User: What surface does this antibody Fv cover on its target, an immunoglobulin-like domain-containing protein from Bacillus cereus?

Target: EVVASKGTQELKRVTVNVKESEEPNYILTAKDYTIGDLYIEGEYDPIATKVVLYVEGVAVKNSSLNPTDYTYQVAAESHVTNKNQKVEVVASKGTQELKRITVNVK

Starting Fv: VH: QVQLVESGPEMRKPGESLKISCKTSGYSSNYLFIAWVRQLPGKGLQWMGIIYSLISLIRYHPSVQGHVTMSTDSSLTTAYLQWSSLKASDTGIYYCARPVVDEKYPHISYSWGQGTLVTVSS VL: DIQLTQSPDSLAVSLGERATINCKSSQSLLGFFSGDNRLAWYQHKSGQPPKLLFFWASTRASGVSDRFSGSGSGTDFTLTIDNLQAEDVALYYCQHYDIMSSNFGQGTKLEIK

Backbone model:
């Protein structure tokens, strides 16, 4: 792969074998969610300060977190109403997104 | 693939110091997340504690707190377990282990080192 | 501090028969919000690292024979090995785990009668 560019960042490029540091694989899980259940539930990484429910790409609800055992729940019944919705949970440290996963909806 | 390679077997006398190591590879070196588990002769597995560098946290099982020290190197690729004064009762096999974090089996399963035999005898 | 007590401490079972190992926790192992039982079972043979058999009490780990089963909830858990084989001779441990702490039961030695 060859890139010609302007500026110091893009002046010259050779094929790069990328071995730079990877993002940590932060802990974030979500149990399968059945339409009609009250909550989406799971586990979160101790570094995270919040876990937020997204539906169709929009933040809709913050989770309750238990910092003793790092489990969370988020009210989902009124937000997740059919199996075809794109449902995600996102863990963050302050404003920094750490990890985003898809919730399997049944 | 995550691999954990522990330092070789050690022989010591009571009262001597010792530092054993667990070198990690096959994942990012930005942090360490390492538990220590030991098996003493005639006894079962004993979880000793855990170090998680991303939150600067070290937690010891009460049975070993004050007796051992967990630490890391500055590059965050090697975890250490260390005694300032060994006892004969420390003789055993010491495993380092990393919680495996994935979407299906987060932190529940460990990737294990091969174990370090520590022998403490007069 | 969660304590796990296994019974029996040792067990001798004839080939082809069923082995049953119990684990009792001093506190519920259910995750506060998640409601999953945070209990694992391990097999440990001399000279090898421990091998995970079950997590969440009853979820079989990859590569574990269907002769093994895990059951129970809260504070009382059971590992069952049907059709016992010679290769099943080992020490067996229950383990409580969360992200930042763990404890093992004292272990159960399984032998062929």
């Amino acid at each position: 792969e060859v890139v010609a560019s302007k500026g110091t960042q893009e002046l010259k490029r050779v094929t790069v074998n990328v071995k730079e540091s990877e993002e940590p694989n932060y802990i974030l899980t979500a149990k399968d969610y059945t339409i009609g259940d009250l909550y989406i539930e799971g586990e979160y990484d101790p570094i995270a300060t919040k876990v937020v429910l997204y539906v169709e790409g929009v933040a809709v609800k913050n989770s309750s977190l238990n910092p003793t055992d790092y489990t969370y729940q988020v009210a989902a019944e009124s937000h997740v109403t059919n199996k075809n919705q794109k449902v995600e949970v996102v863990a963050s440290k302050g404003t920094q997104e750490l990890k985003r996963i898809t919730v399997n909806v049944k | 693939q995550v691999q954990l390679v522990e330092s070789g077997p050690e022989m010591r006398k009571p009262g001597e110091s010792l530092k054993i190591s667990c070198k990690t590879s096959g994942y990012s070196s930005n942090y360490l997340f390492i538990a220590w588990v030991r098996q003493l002769p005639g006894k079962g597995l004993q979880w000793m504690g855990i170090i998680y560098s991303l939150i600067s946290l070290i937690r010891y099982h009460p049975s070993v707190q004050g007796h051992v020290t967990m630490s890391t190197d500055s590059s965050l690729t090697t975890a250490y377990l260390q005694w300032s004064s060994l006892k004969a009762s420390d003789t055993g096999i010491y495993y380092c282990a990393r919680p495996v974090v994935d979407e299906k089996y987060p932190h529940i399963s460990y990737s294990w080192g091969q174990g370090t035999l520590v022998t403490v005898s007069s | 501090d969660i304590q796990l007590t296994q019974s029996p401490d040792s067990l001798a079972v004839s080939l082809g028969e069923r082995a049953t190992i119990n684990c009792k926790s001093s506190q519920s192992l259910l995750g506060f919000f998640s409601g999953d039982n945070r209990l694992a079972w391990y097999q440990h043979k001399s000279g090898q690292p421990p091998k995970l058999l079950f997590f969440w009490a009853s979820t079989r780990a990859s590569g574990v024979s269907d002769r093994f089963s895990g059951s129970g909830s809260g504070t009382d858990f059971t590992l069952t090995i049907d059709n016992l084989q010679a290769e099943d001779v080992a020490l067996y441990y229950c383990q409580h785990y969360d992200i930042m702490s763990s404890n093992f039961g004292q272990g159960t030695k399984l032998e062929i009668k």

Model: It covers several strands and adjoining loops. With each chain numbered sequentially, the heavy chain lies around target P24, I27 and D45 to I47, and the light chain around target K31, E43 and S64 to Q73. All structures and binding effects here are computed, and none has been measured.

User: The starting design is our template. Heavy-chain Y31, in CDR-H1, rests against target P24. What does Y31W do?

Model: The modelled interaction gets weaker. Tryptophan finds no lasting contact, the pose shifts, and light-chain F32 loses its hold on target N66 and D69. The larger ring probably fits poorly beside the proline.

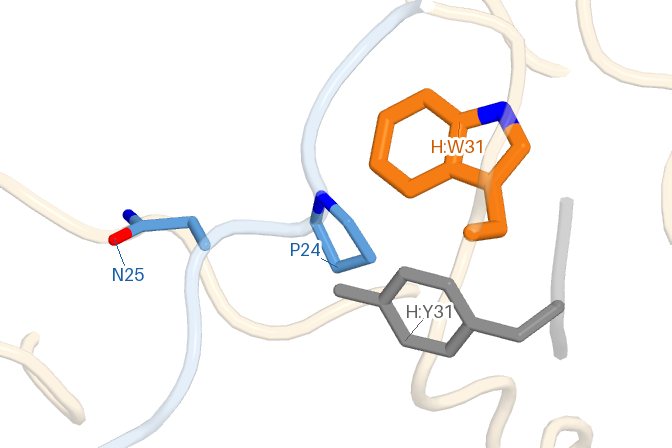
Heavy-chain Y31W near target P24 and N25, with the old side chain gray, the new one orange and target residues blue. Each close-up shows one of several predicted models, with close polar atoms joined by dashes; the text follows the consensus of the predictions, so the two can differ.

User: Heavy-chain I55 touches target P46 and I47, while light-chain R38 forms salt bridges with target E43 and D69. What about I55Y with R38D?

Model: Predicted affinity decreases sharply, and no reliable pose emerges. Aspartate facing acidic residues suggests repulsion, although the tyrosine may contribute too.

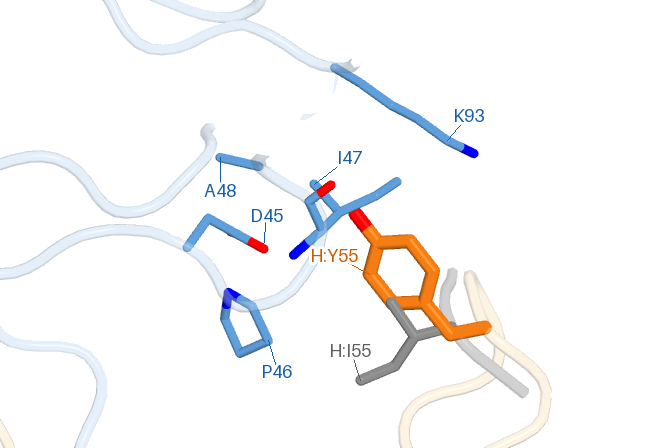
Heavy-chain I55Y laid onto the template's pose, near target P46 and I47.

User: Heavy-chain H107 grazes target E43, and light-chain D36 pairs with target K31. How does H107R with D36S fare?

Model: The calculation disfavors it. Neither new residue keeps a steady contact, and in the shifted pose light-chain R38 loses its bridge to target E43. Lost charge pairing is a plausible cause.

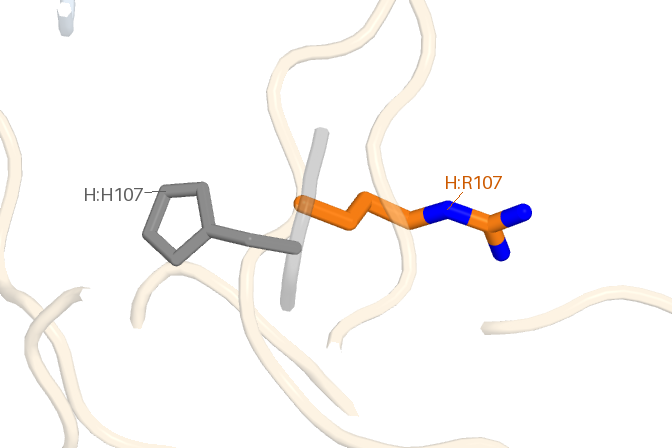
Heavy-chain H107R with the template laid onto the new pose and no target residue close enough to draw.

User: Heavy-chain E103, in CDR-H3, only brushes target K99. What happens with E103W?

Model: It is predicted to be tolerated, with no gain, so the template stays. Tryptophan skims target L28 to A30 and T102, apparently burying too little surface to help.

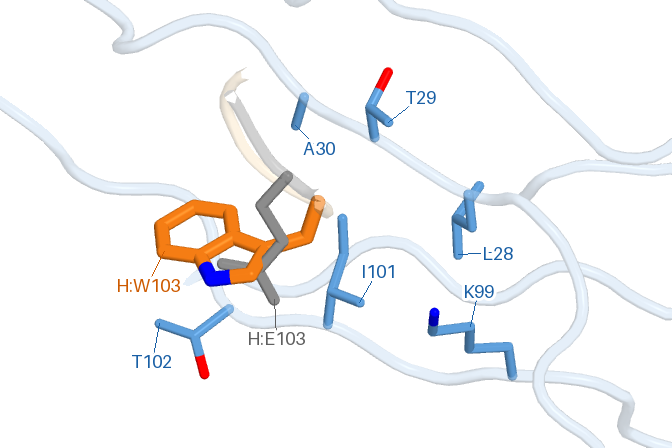
Heavy-chain E103W near target L28, T29, A30 and K99.

User: In CDR-H2, heavy-chain Y52 hydrogen-bonds to target D45 and lies against it and P46. And Y52Q?

Model: Predicted affinity is about unchanged, and the template is kept. Glutamine hardly reaches target D45 and I47, but heavy-chain Y31 picks up a hydrogen bond to that aspartate, which may compensate.

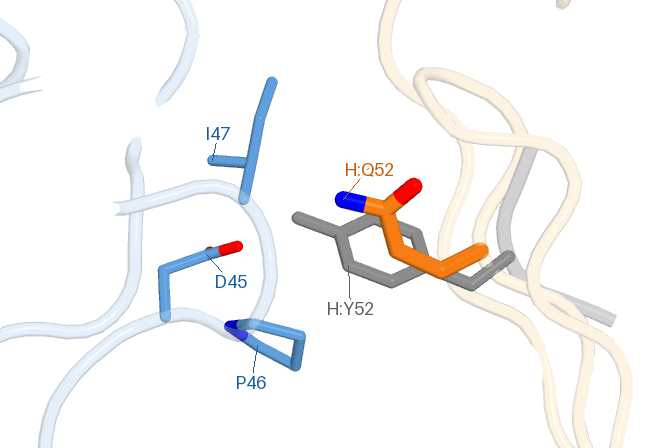
Heavy-chain Y52Q beside target D45, P46 and I47.

User: In CDR-L1, light-chain L30 has no stable contact and G31 lightly touches target D69 and T71. What of L30S with G31R?

Model: This mutant is expected to reduce affinity greatly, and has no dependable pose. Arginine may crowd the space at glycine, or leucine may support the loop; their effects cannot be separated.

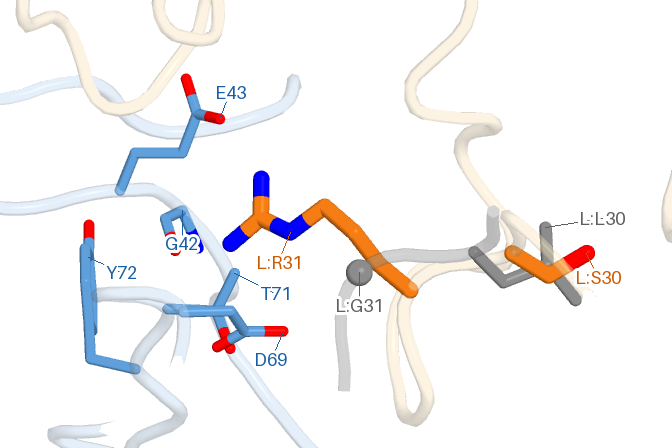
Light-chain L30S and G31R laid onto the template's pose, near target E43, D69 and T71.

User: Heavy-chain L54 sits against target P24 and I47. How does L54Y compare?

Model: Predicted affinity decreases. Tyrosine keeps target I47 but loses P24, suggesting that branched leucine fits between these loops better than a flat ring.

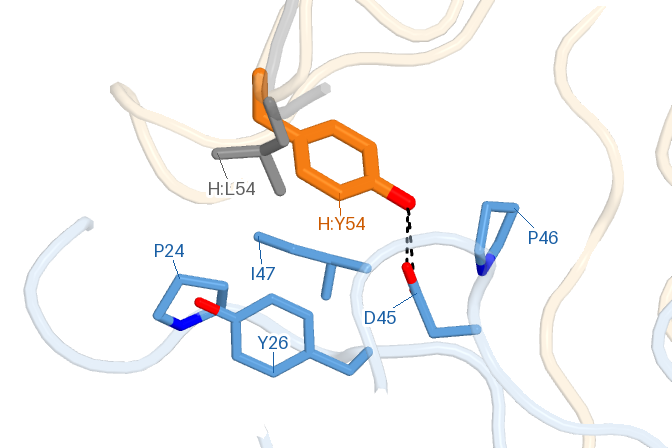
Heavy-chain L54Y near target P24, Y26 and I47.

User: Neither heavy-chain N30 nor D102 consistently touches the target. What do N30L and D102E do together?

Model: The calculation is about neutral, so neither is carried forward. The pose differs, with leucine just reaching target P24 and glutamate target N25, probably too lightly to matter.

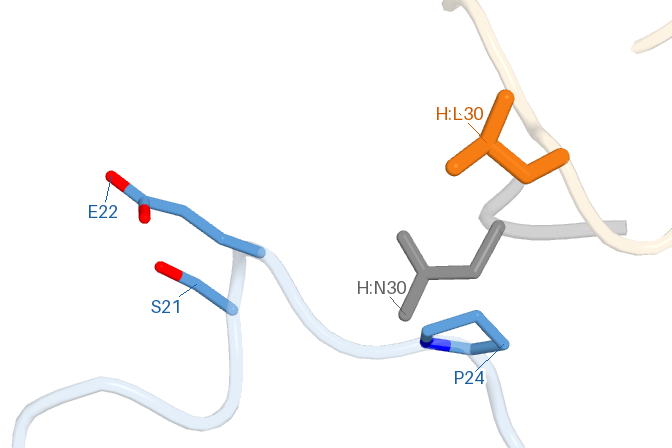
Heavy-chain N30L near target S21, E22 and P24.

User: Light-chain S34 has a backbone hydrogen bond with target K31 and touches G42 and T71. Suppose S34N accompanies heavy-chain Y52W, at the position facing target D45 and P46?

Model: The pair is predicted to be severely damaging. No trustworthy pose results; either larger side chain might be hard to accommodate.

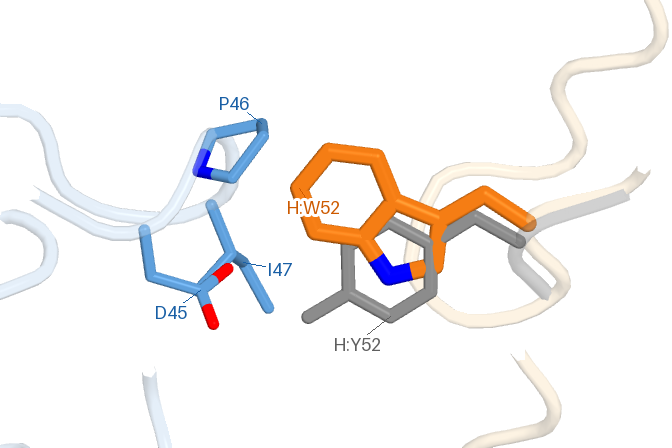
Heavy-chain Y52W laid onto the template's pose, beside target D45, P46 and I47.

User: Light-chain F32 leans on target N66 and has a backbone hydrogen bond with D69. What does F32Y do?

Model: The modelled interaction gets stronger, and this mutant becomes the template. Tyrosine keeps the same contacts, so they do not explain the gain, though its hydroxyl may suit these polar surroundings.

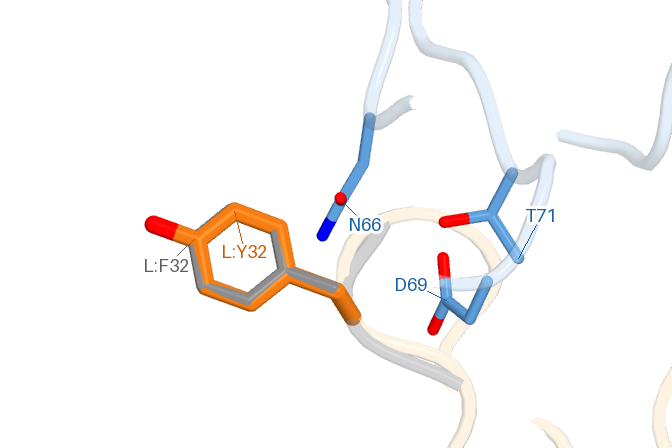
Light-chain F32Y near target N66, D69 and T71.

User: Heavy-chain G26, in CDR-H1, has no lasting target contact. What about G26A?

Model: It is disfavored by the calculation. Alanine makes no steady contact either, but the pose shifts, separating heavy-chain Y31 from target P24 and heavy-chain L54 from target I47, while CDR-H3 gains contacts with target K31 and E43. The loop may need glycine's flexibility.

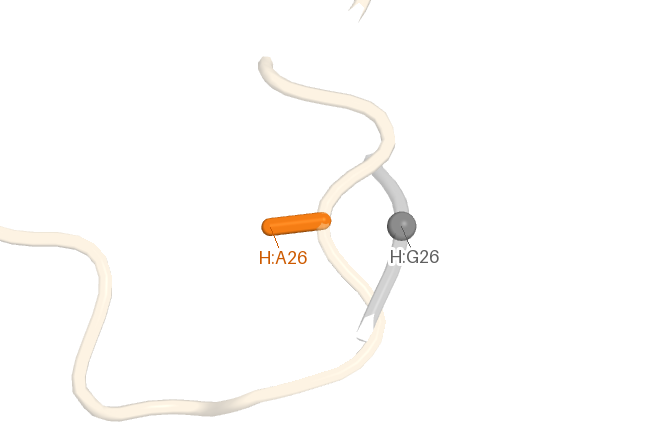
Heavy-chain G26A with the template laid onto the new pose and no target residue within drawing range.

User: Heavy-chain S28 now grazes target S21, E23 and P24, while heavy-chain Y52 still meets target D45 and P46. How about S28G with Y52R?

Model: The pair is predicted to be advantageous, and both changes enter the template. Arginine forms a salt bridge with target D45 and lies against I27; glycine just brushes target S21. As the pose shifts, heavy-chain K104 also pairs with target D32. Better charge matching is a likely reason, but neither change is tested alone.

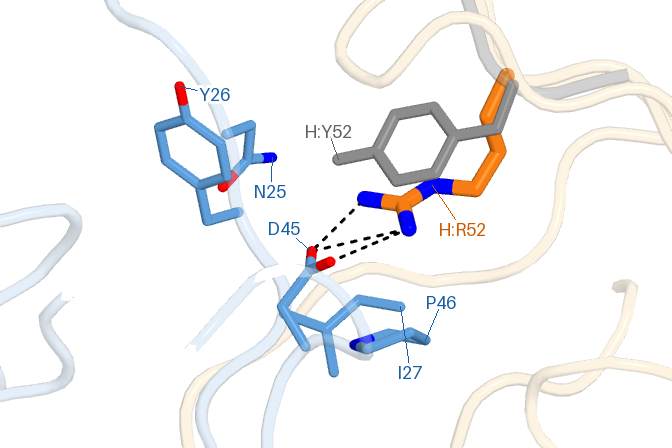
Heavy-chain Y52R near target I27 and D45, with the template laid onto the new pose.

User: Heavy-chain Y105 skims target T29, and light-chain M100, in CDR-L3, nestles against target P46 and Y70. What follows from Y105L with M100W?

Model: The modelled interaction gets much weaker. Leucine has no stable contact, while tryptophan keeps methionine's partners and adds a hydrogen bond to target Y70. However, heavy-chain R52 and I55 slip off target I27 and Y26, respectively, so the shifted pose may cost more than that bond provides.

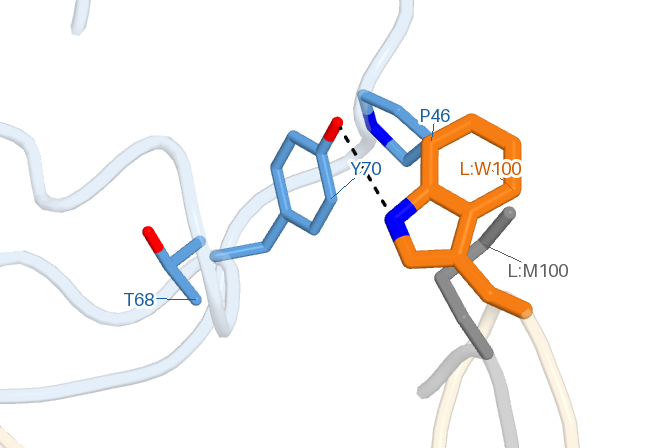
Light-chain M100W near target P46, T68 and Y70.

User: Heavy-chain S29 makes no regular contact. What does S29L bring?

Model: It is expected to reduce affinity. Leucine only grazes target E22, while heavy-chain R52, L54 and I55 lose contacts along target N25 to I27. The added bulk seems to disturb CDR-H2 indirectly.

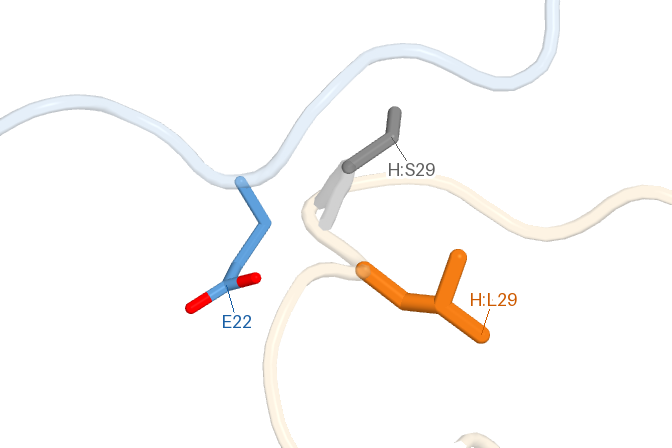
Heavy-chain S29L near target E22, with the template laid onto the new pose.

User: Light-chain S34 currently touches target T71 and keeps its backbone hydrogen bond with K31. And S34T?

Model: Predicted affinity increases, making this the template. The pose shifts, and threonine retains the bond while fitting against target K31, E41, G42 and T71. Its extra methyl group probably fills a small gap.

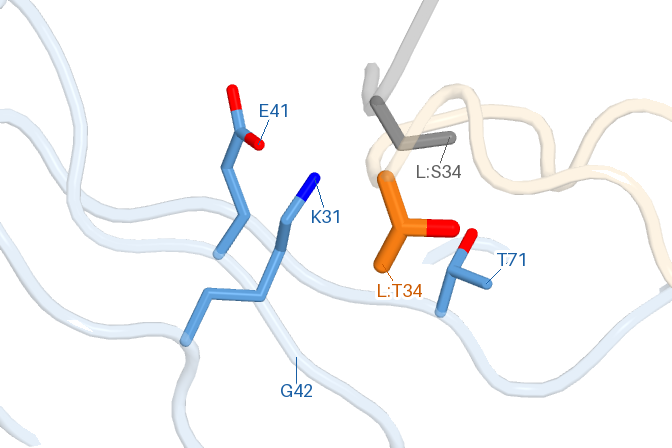
Light-chain S34T among target K31, E41, G42 and T71.

User: Heavy-chain Y110, in CDR-H3, lacks a persistent target contact. How does Y110N fare?

Model: It is predicted to be damaging. Asparagine also lacks steady contacts, and the pose shifts. Direct contacts offer no explanation; perhaps the ring supports the loop.

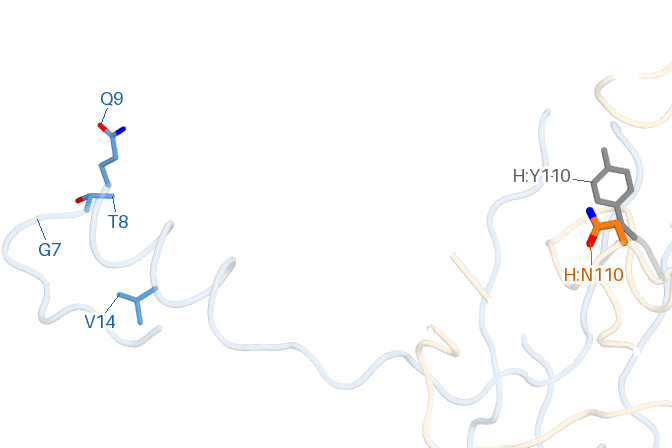
Heavy-chain Y110N with target G7, T8, Q9 and V14.

User: Light-chain R38 bridges target E43 and D69 and hydrogen-bonds to the latter's backbone. What about R38Y alone?

Model: The calculation strongly disfavors it. Tyrosine touches and hydrogen-bonds to target E43, but the salt bridges and the hold on D69 disappear. Together with the mutant containing R38D, this suggests that the acidic patch needs a positive partner.

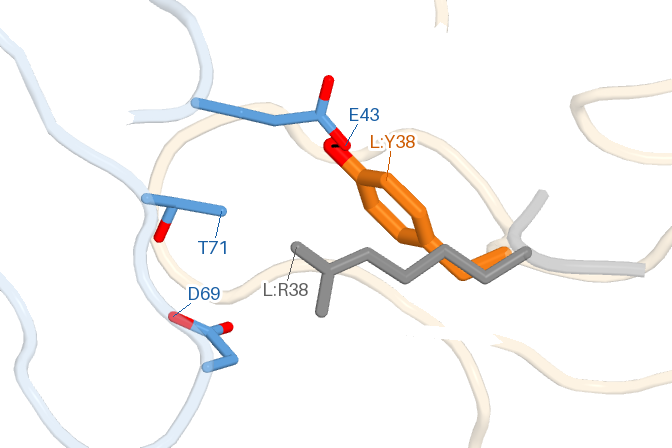
Light-chain R38Y near target E43, D69 and T71.

User: Which design comes out best overall?

Model: The template carrying heavy-chain S28G and Y52R with light-chain F32Y and S34T. Its modelled interaction is much stronger than the starting design's, and its interface is confidently predicted.

Its sequence: VH: QVQLVESGPEMRKPGESLKISCKTSGYGSNYLFIAWVRQLPGKGLQWMGIIRSLISLIRYHPSVQGHVTMSTDSSLTTAYLQWSSLKASDTGIYYCARPVVDEKYPHISYSWGQGTLVTVSS VL: DIQLTQSPDSLAVSLGERATINCKSSQSLLGYFTGDNRLAWYQHKSGQPPKLLFFWASTRASGVSDRFSGSGSGTDFTLTIDNLQAEDVALYYCQHYDIMSSNFGQGTKLEIK

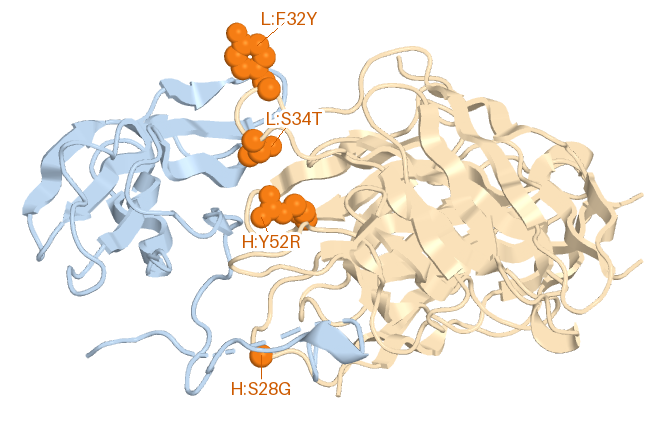
The whole final complex, with the target pale blue, the binder pale orange and side chains differing from the start as orange spheres.

User: So what does this target want from a binder?

Model: The predictions favor matched charges: light-chain R38 against target E43 and D69, light-chain D36 against target K31, and heavy-chain R52 and K104 against target D45 and D32, respectively.

They also favor close packing. In CDR-L1, that means light-chain Y32 on target N66, the ring of light-chain F33 across target S64 to N66 and T71 to Q73, and compact light-chain T34 beside target G42. Hydrophobic light-chain I99 and M100 cover target P46 and Y70, while heavy-chain Y31, L54, I55 and V101 cover target P24 to I27 and I47.

The calculations argue against removing the positive charge of light-chain R38, putting larger aromatics at heavy-chain 31 or 54, and assuming that residues without steady contacts, such as heavy-chain G26, S29 and Y110, are free to change.